The target is the small subunit of exonuclease VII from Candidatus Pelagibacteraceae, or possibly one domain of it. The site is a largely helical surface where hydrophobic side chains lie among polar and acidic ones, and the binder is a nanobody.

Target sequence: MNPKNIPADIKNKSIEEAQKEVSEIIEILEKEENLENSLEKYHRLMFLNKYIEQKFKDKSKNISKKDFENIQNSLSKN

Starting nanobody: DVQLVESGGGLVQPGGSLRLSCAASGRSSRFSPVGWFRQAPGKAREFVVAISIFGSTYDAVSLEGRFTISRDNAKNTVYLQINSLRPEDTAVYYCASQRYYNYNGLGRPEGYDYWGQGTLVTVSS

Here is the predicted structure of the unmutated complex.
């Protein structure tokens, strides 16, 4: 799997479904003591996070300039 | 369940700096988003800054970058560095964490599931 390409099963998820899976993976990782078992989950989490951020970025492209500026004025990402 | 305890509040002079700590206990912390909020008397609780699951940080634009969040995974603790303190920064400061990941909710109190009891910061000459 190319690590830069989001897996197809993730791409089929709604934002809500993807956020739910993030929460599930975080809970698993907090309980897991074996680092080797954590690597697959960590990679999945990375892809889910990238997908969620991209989905919100795509939504902002369809918003008027005024509305987009109001959203950005609420948060500033470093 | 997660228990959050803030510390480090106190009386400071305008222009000073202060570092607050948010210590977490329980099963969550190093991957869960953590946000700092504040509440001045008679006002609504307002967003200050948050740190997300991969270390990306988000701050309220109105605070002009004077508030910096960091995370120490070894100590299960999140810090809030407050610089160039002003009298209007006087408030009770709360840390909060998400049980359920909510990217759009990082800047909103309603996006957080666990809350500390708060620590008071007073900025006065």
């Amino acid at each position: 799997m190319n690590p830069k390409n989001i897996p197809a099963d993730i791409k089929n998820k709604s934002i809500e479904e993807a956020q739910k899976e993030v929460s599930e993976i975080i809970e698993i990782l907090e309980k897991e003591e074996n680092l080797e078992n954590s690597l697959e989950k960590y990679h999945r989490l990375m892809f889910l996070n990238k997908y969620i951020e991209q989905k919100f970025k795509d939504k902002s492209k369809n918003i008027s300039k005024k509305d987009f500026e109001n959203i950005q004025n609420s948060l500033s990402k470093n | 369940d997660v228990q959050l305890v803030e510390s480090g509040g106190g009386l400071v002079q305008p222009g000073g700096s202060l570092r607050l700590s948010c210590a977490a206990s329980g099963r969550s912390s190093r991957f869960s988003p953590v946000g700092w909020f504040r509440q001045a008397p008679g006002k609504a609780r307002e967003f200050v800054v948050a740190i997300s699951i991969f270390g990306s940080t988000y701050d309220a634009v109105s605070l002009e970058g004077r508030f910096t969040i960091s995370r120490d995974n070894a100590k299960n603790t999140v810090y809030l560095q407050i610089n160039s303190l002003r009298p209007e920064d006087t408030a009770v400061y709360y840390c909060a964490s998400q049980r359920y990941y909510n990217y759009n909710g990082l800047g909103r109190p309603e996006g957080y599931d666990y809350w500390g009891q708060g620590t008071l910061v007073t900025v006065s000459s």

Numbering runs sequentially along each chain and follows no antibody scheme. Every structure and outcome here comes from computation, and nothing has been measured in a lab. Each design is made from the best design so far and compared with it.

What does F54I do in the binder's CDR2, where F54 rests against target Y42, L45, M46 and N49?

Predicted binding is essentially unchanged, and F54 stays. Isoleucine reaches the same four residues, while binder I53 gains contact with target V22 and I26. An aromatic ring seems unnecessary on this mostly hydrophobic patch.

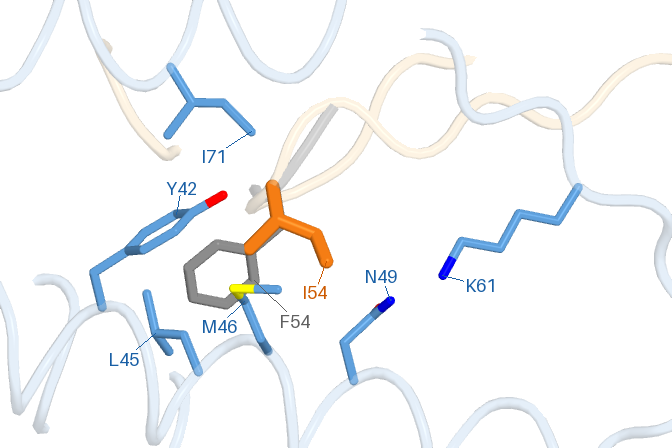
F54I near target Y42, L45, M46 and N49, with the old side chain gray, the new one orange and target residues blue. Each close-up shows one of several predicted models, with close polar atoms joined by dashes; the text follows the consensus of the predictions, so the two can differ.

What about S28R together with Y101S? Binder S28 in CDR1 grazes target E30, while Y101 in CDR3 lies against target Q19, V22 and I52 and hydrogen bonds to N49 and, through its backbone, S23.

The pair is predicted to weaken binding and is dropped. No reliable bound arrangement emerges. Losing the tyrosine's broad contact is a plausible cause, but the two mutations cannot be separated here.

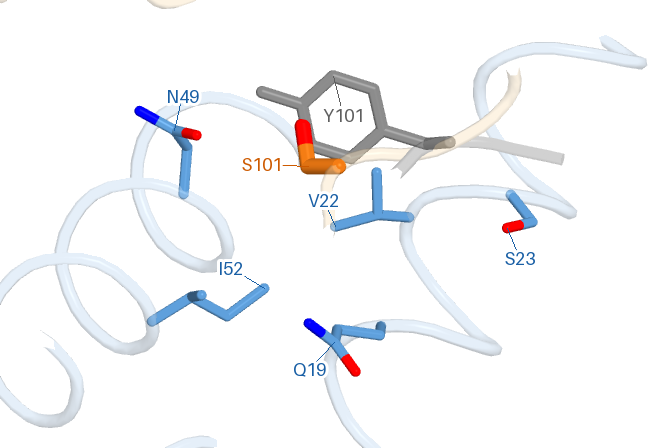
Y101S with target Q19, V22, S23, N49 and I52.

How do S28K and F31H fare together in CDR1, where S28 brushes target E30 and F31 sits against target I26 and L29?

This design is predicted to bind more tightly, and both mutations are carried forward. K28 still only brushes E30. H31 contacts target I26 and Y42, with hydrogen bonds to Y42 and, from its backbone, to E30. Binder R30 also gains a salt bridge and a backbone hydrogen bond with target E30, plus a bond to the backbone of target L29. This polar network may explain the gain, though neither mutation can take sole credit.

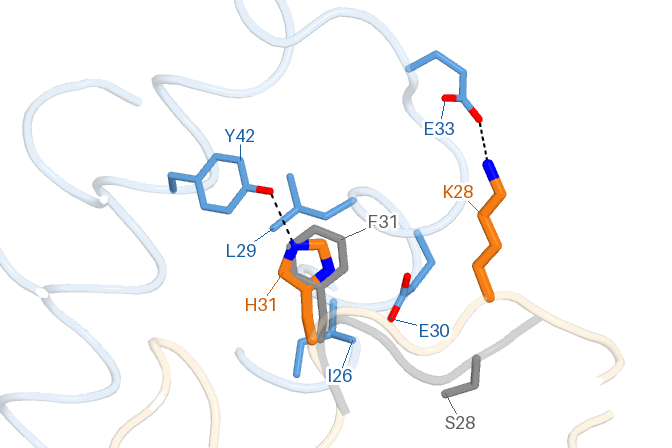
F31H and S28K with target I26, L29, E30, E33 and Y42.

What comes of Y100F in CDR3, where the tyrosine makes only marginal contact with target S23?

Predicted binding is reduced, so Y100 stays. Phenylalanine is just as marginal at S23, but the binder shifts, losing the hydrogen bond from its S56 to target D67 and the contact of its V61 with target N62. The hydroxyl may help orient the binder indirectly.

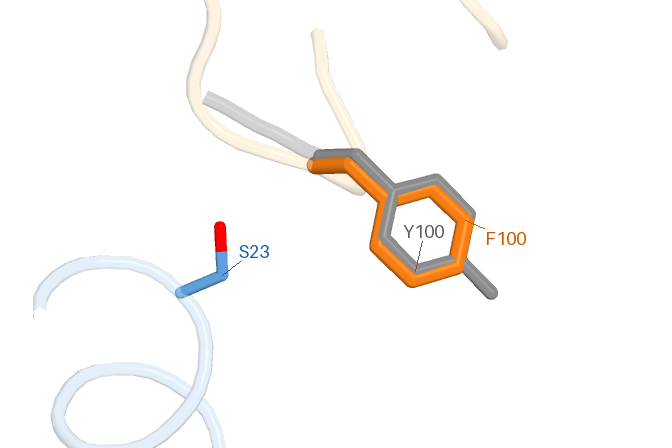
Y100F beside target S23.

How does K28R affect the binder, given that K28 just skims target E30?

It is predicted to bind much more weakly, and K28 is retained. The complex can no longer be modelled with confidence. Both side chains are positive, and the lysine's faint contact does not explain so large an effect.

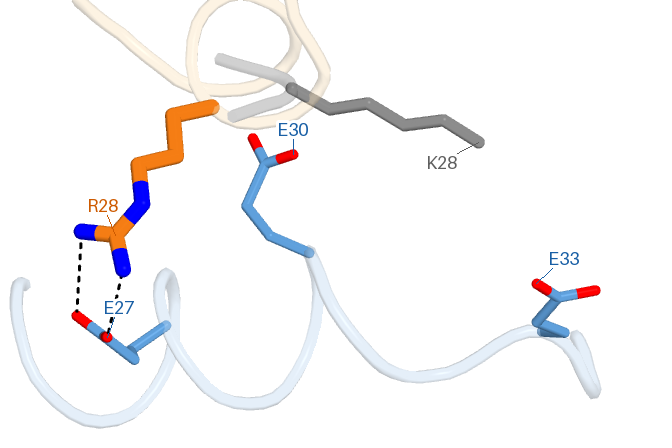
K28R near target E27, E30 and E33.

And S29T, at a CDR1 serine that lightly touches target E30?

This design scores below the best design so far and is set aside. T29 has no stable target contact. Binder K28 and H31 gain contacts with E30, but binder R30 loses its salt bridge and its hydrogen bonds to target L29 and E30. The branched threonine may reshape the loop enough to displace the arginine.

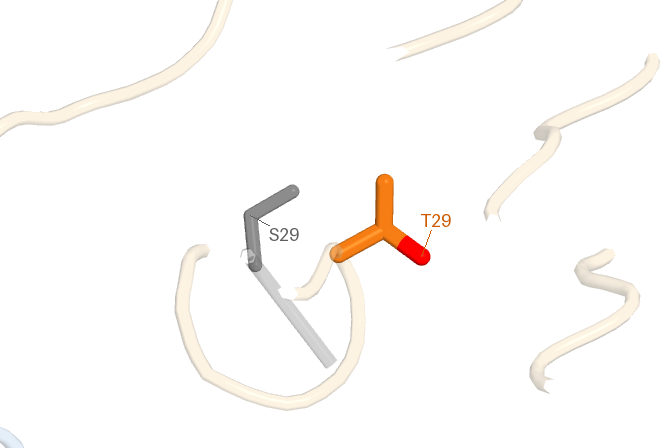
S29T, with no target residue close enough to be drawn.

What happens with I53S in CDR2, where the isoleucine nestles against target I26, L45 and N49?

Predicted binding falls sharply, and I53 stays. No dependable placement of the binder is found. Serine is probably too small and polar to cover the hydrophobic surface of I26 and L45.

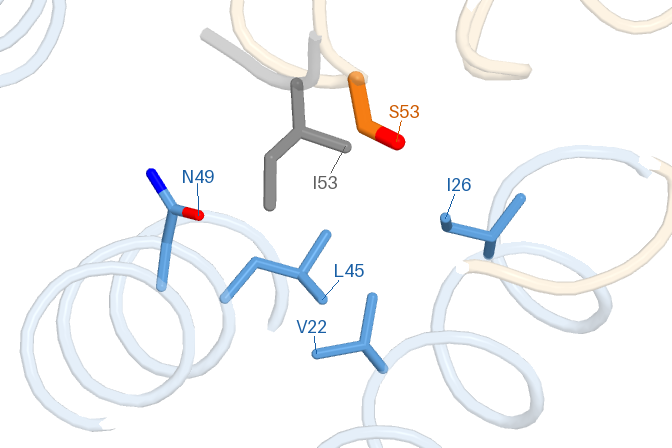
I53S with target V22, I26, L45 and N49.

How does F54N fare, with binder F54 now lying against target L45 and M46?

The mutation is predicted to weaken binding and is not kept. N54 only skims target N49 and E53, and binder S56 loses its hydrogen bond to target D67. A polar amide seems a poor partner for leucine and methionine.

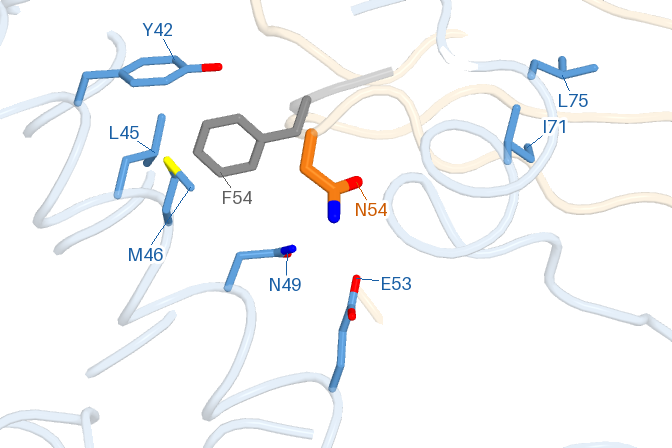
F54N with target residues including Y42, L45, M46, N49 and E53.

What follows from combining R30Q and Y101Q? Binder R30 holds target E30 by a salt bridge and hydrogen bonds to it and to L29, while binder Y101 contacts target Q19, V22, S23, N49 and I52.

The design scores far below the best design so far, and both mutations are discarded. Its binding geometry is uncertain. A positive charge and an aromatic ring disappear at once, so either loss, or both, could be responsible.

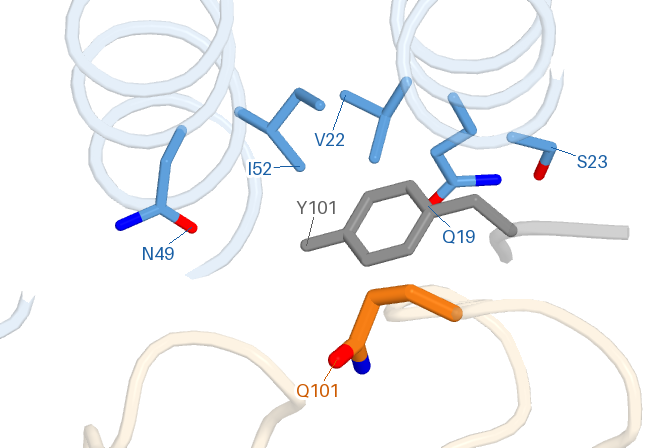
Y101Q with target Q19, V22, S23, N49 and I52.

What does R30S do alone, replacing the binder arginine that bonds to target L29 and E30?

Predicted binding is greatly reduced, so R30 remains. No convincing complex is modelled. Serine has neither the charge for a salt bridge nor arginine's reach, which suggests that R30 is an anchor in itself.

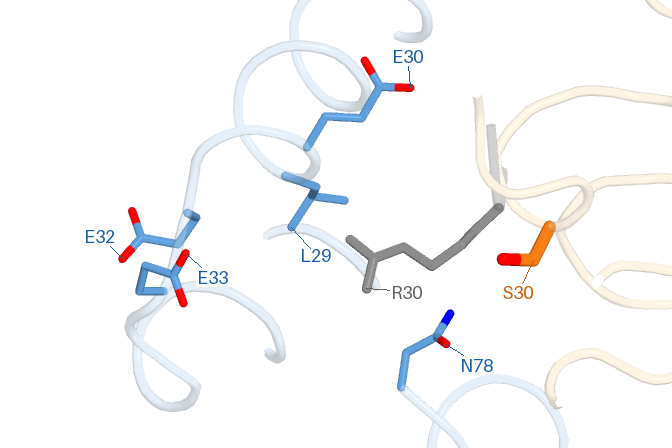
R30S with target residues including L29, E30, E32 and E33.

What about F54L, at the CDR2 phenylalanine that covers target L45 and M46?

Predicted binding is improved, and L54 is carried forward. Leucine keeps both contacts and adds target N49, while binder I53 picks up target V22. It probably fits this patch better than the flat ring does. Since isoleucine brings no gain here, shape appears to matter along with hydrophobicity.

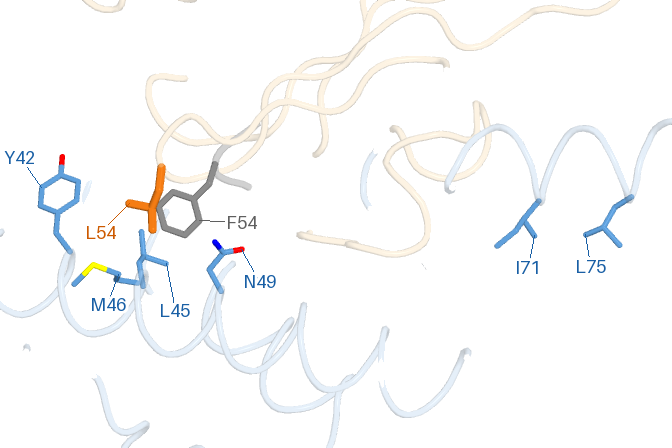
F54L with target residues including Y42, L45, M46 and N49.

How does the binder respond to S32P with Y58N? Its S32 in CDR1 grazes target I26 and E30, and its Y58 in CDR2 hydrogen bonds to target E53 and leans on K65.

It is predicted to bind far more weakly, and neither mutation is kept. Its position on the target becomes unclear. Proline could distort CDR1, and asparagine may be too short to reach E53, but this design cannot distinguish the two.

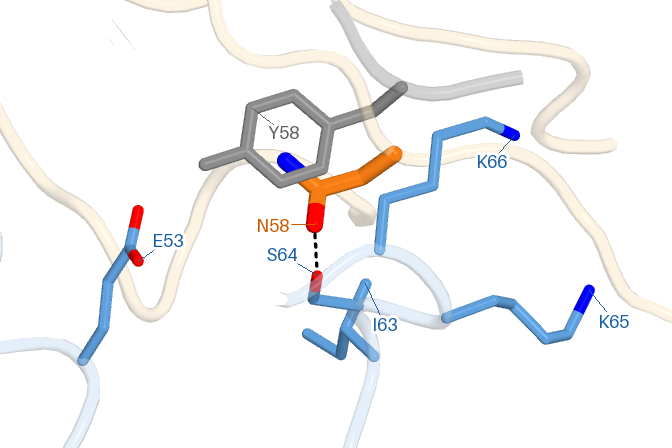
Y58N with target E53, I63, S64, K65 and K66.

What is the effect of H31Y? Binder H31 now sits against target I26, L29, E30 and Y42, with side-chain hydrogen bonds to E30 and Y42 and a backbone bond to E30.

The design scores about level with the best design so far, so H31 stays. Tyrosine keeps the four packing contacts and the backbone bond but lacks the side-chain bonds, and binder L54 gains contact with target Y42. Those bonds may be dispensable, or extra packing may offset their loss.

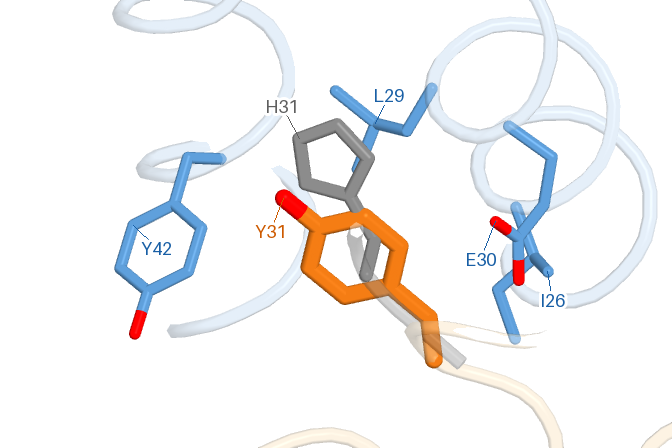
H31Y with target I26, L29, E30 and Y42.

Where does N102S lead, at a CDR3 asparagine that scarcely meets target Q19?

It is predicted to strengthen binding and joins the best design so far. Serine touches Q19 just as lightly, so the contacts do not explain the gain. An effect on the loop between binder Y101 and Y103 is one possibility.

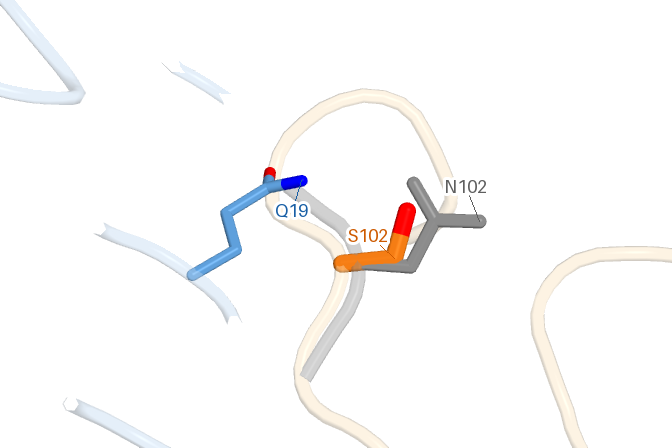
N102S beside target Q19.

How does Y103I fare in CDR3, where Y103 lies across target I52, E53 and F56 and its backbone hydrogen bonds to Q19?

Predicted binding is reduced, and Y103 is retained. Isoleucine keeps the same partners, but elsewhere binder R30 loses a bond to the backbone of target E30, binder H31 loses its packing against E30, and binder I53 leaves target L45. The broad ring may seat the whole binder better than a compact, branched side chain.

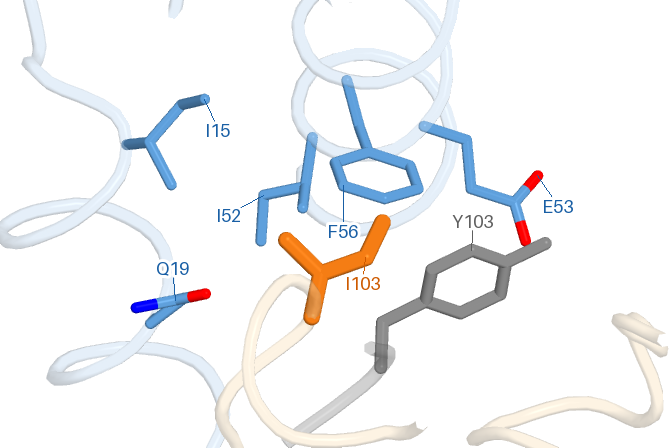
Y103I with target I15, Q19, I52, E53 and F56.

What does L54R do, at the binder leucine that contacts target L45, M46 and N49?

This design scores far below the best design so far, leaving L54 in place. No trustworthy bound structure results. Burying a charge against L45 and M46 is likely to be costly, in keeping with the result for polar asparagine here.

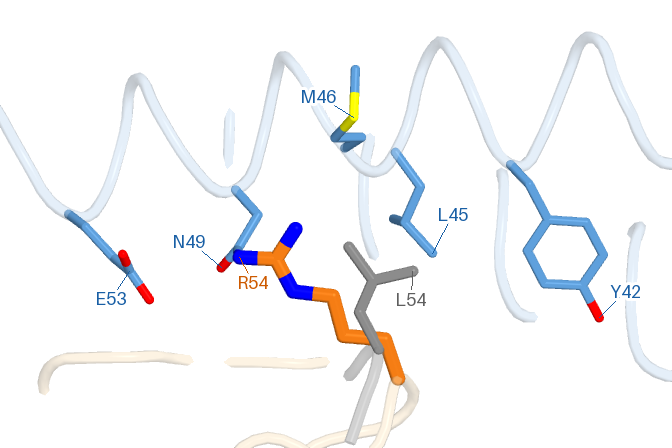
L54R with target Y42, L45, M46, N49 and E53.

And Y101D, where binder Y101 rests on target Q19, V22 and I52 and its backbone bonds to S23?

The mutation is predicted to weaken binding greatly and is dropped. The binder cannot be placed reliably. Aspartate removes the ring and would put a charge beside V22 and I52, both probably unfavorable. This also makes it plausible that losing Y101 contributes in the earlier paired designs.

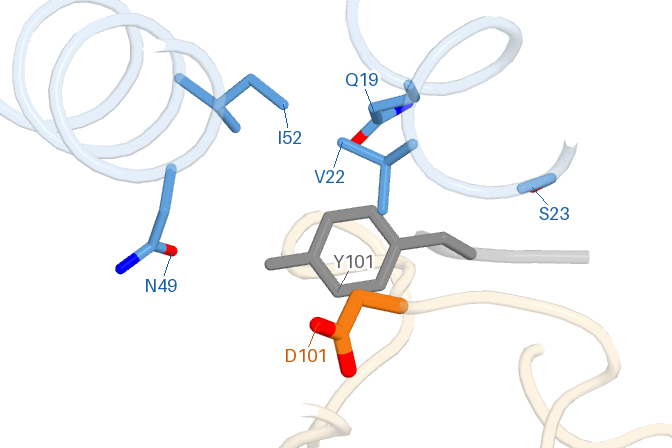
Y101D with target Q19, V22, S23, N49 and I52.

What happens with R30Y? Binder R30 now bonds to the backbones of target L29, E30 and E32, and also meets E30 through packing, a salt bridge and its own backbone.

Predicted binding is much reduced, and R30 stays. Tyrosine merely brushes target E27, E30 and K31, the binder shifts, and its H31 loses the backbone bond to E30. As with serine, the likely problem is the loss of arginine's charge and multiple hydrogen bond donors, which bulk does not replace.

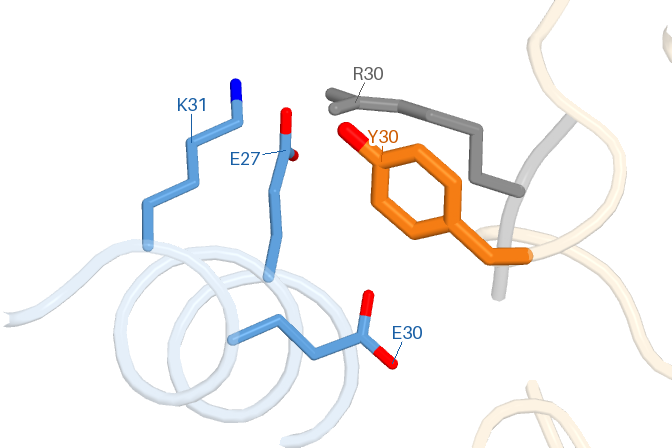
R30Y with target E27, E30 and K31.

The best design overall carries S28K, F31H, F54L and N102S. It is predicted to bind far more tightly than the starting nanobody, with a confidently modelled interface.

Its sequence: DVQLVESGGGLVQPGGSLRLSCAASGRKSRHSPVGWFRQAPGKAREFVVAISILGSTYDAVSLEGRFTISRDNAKNTVYLQINSLRPEDTAVYYCASQRYYSYNGLGRPEGYDYWGQGTLVTVSS

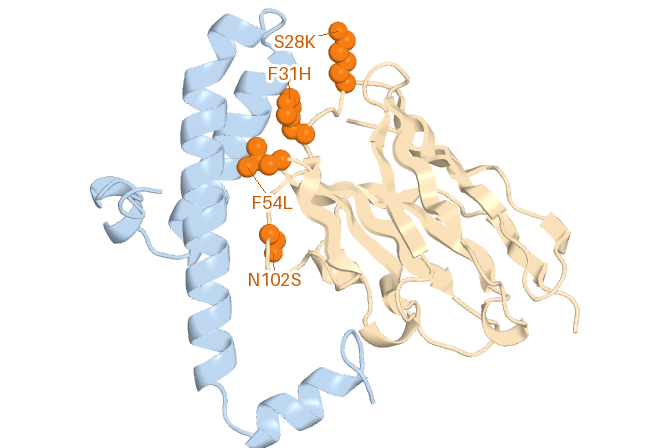
The whole final complex, with the target pale blue, the binder pale orange and the side chains that differ from the start as orange spheres.

What, then, does this target want from a binder?

The predictions favor a polar anchor next to a stretch of hydrophobic packing. In CDR1, the anchor is arginine at 30, which pairs with target E30 and bonds to the surrounding backbone. Histidine or tyrosine at binder position 31 covers target I26, L29 and Y42. In CDR2, isoleucine at 53 and leucine at 54 suit the patch formed by target V22, I26, L45 and M46. In CDR3, tyrosines at 101 and 103 span target Q19, V22, I52 and F56. Binder Y58 and N104 add contacts with target E53 and F56 respectively, though neither is tested alone.

The predictions disfavor replacing binder R30, putting polar or charged side chains at 53 or 54, and giving up the rings at 101 or 103. They also call for care at binder positions that hardly reach the target: lysine is favored over arginine at 28, serine over threonine at 29, tyrosine over phenylalanine at 100, and serine over asparagine at 102.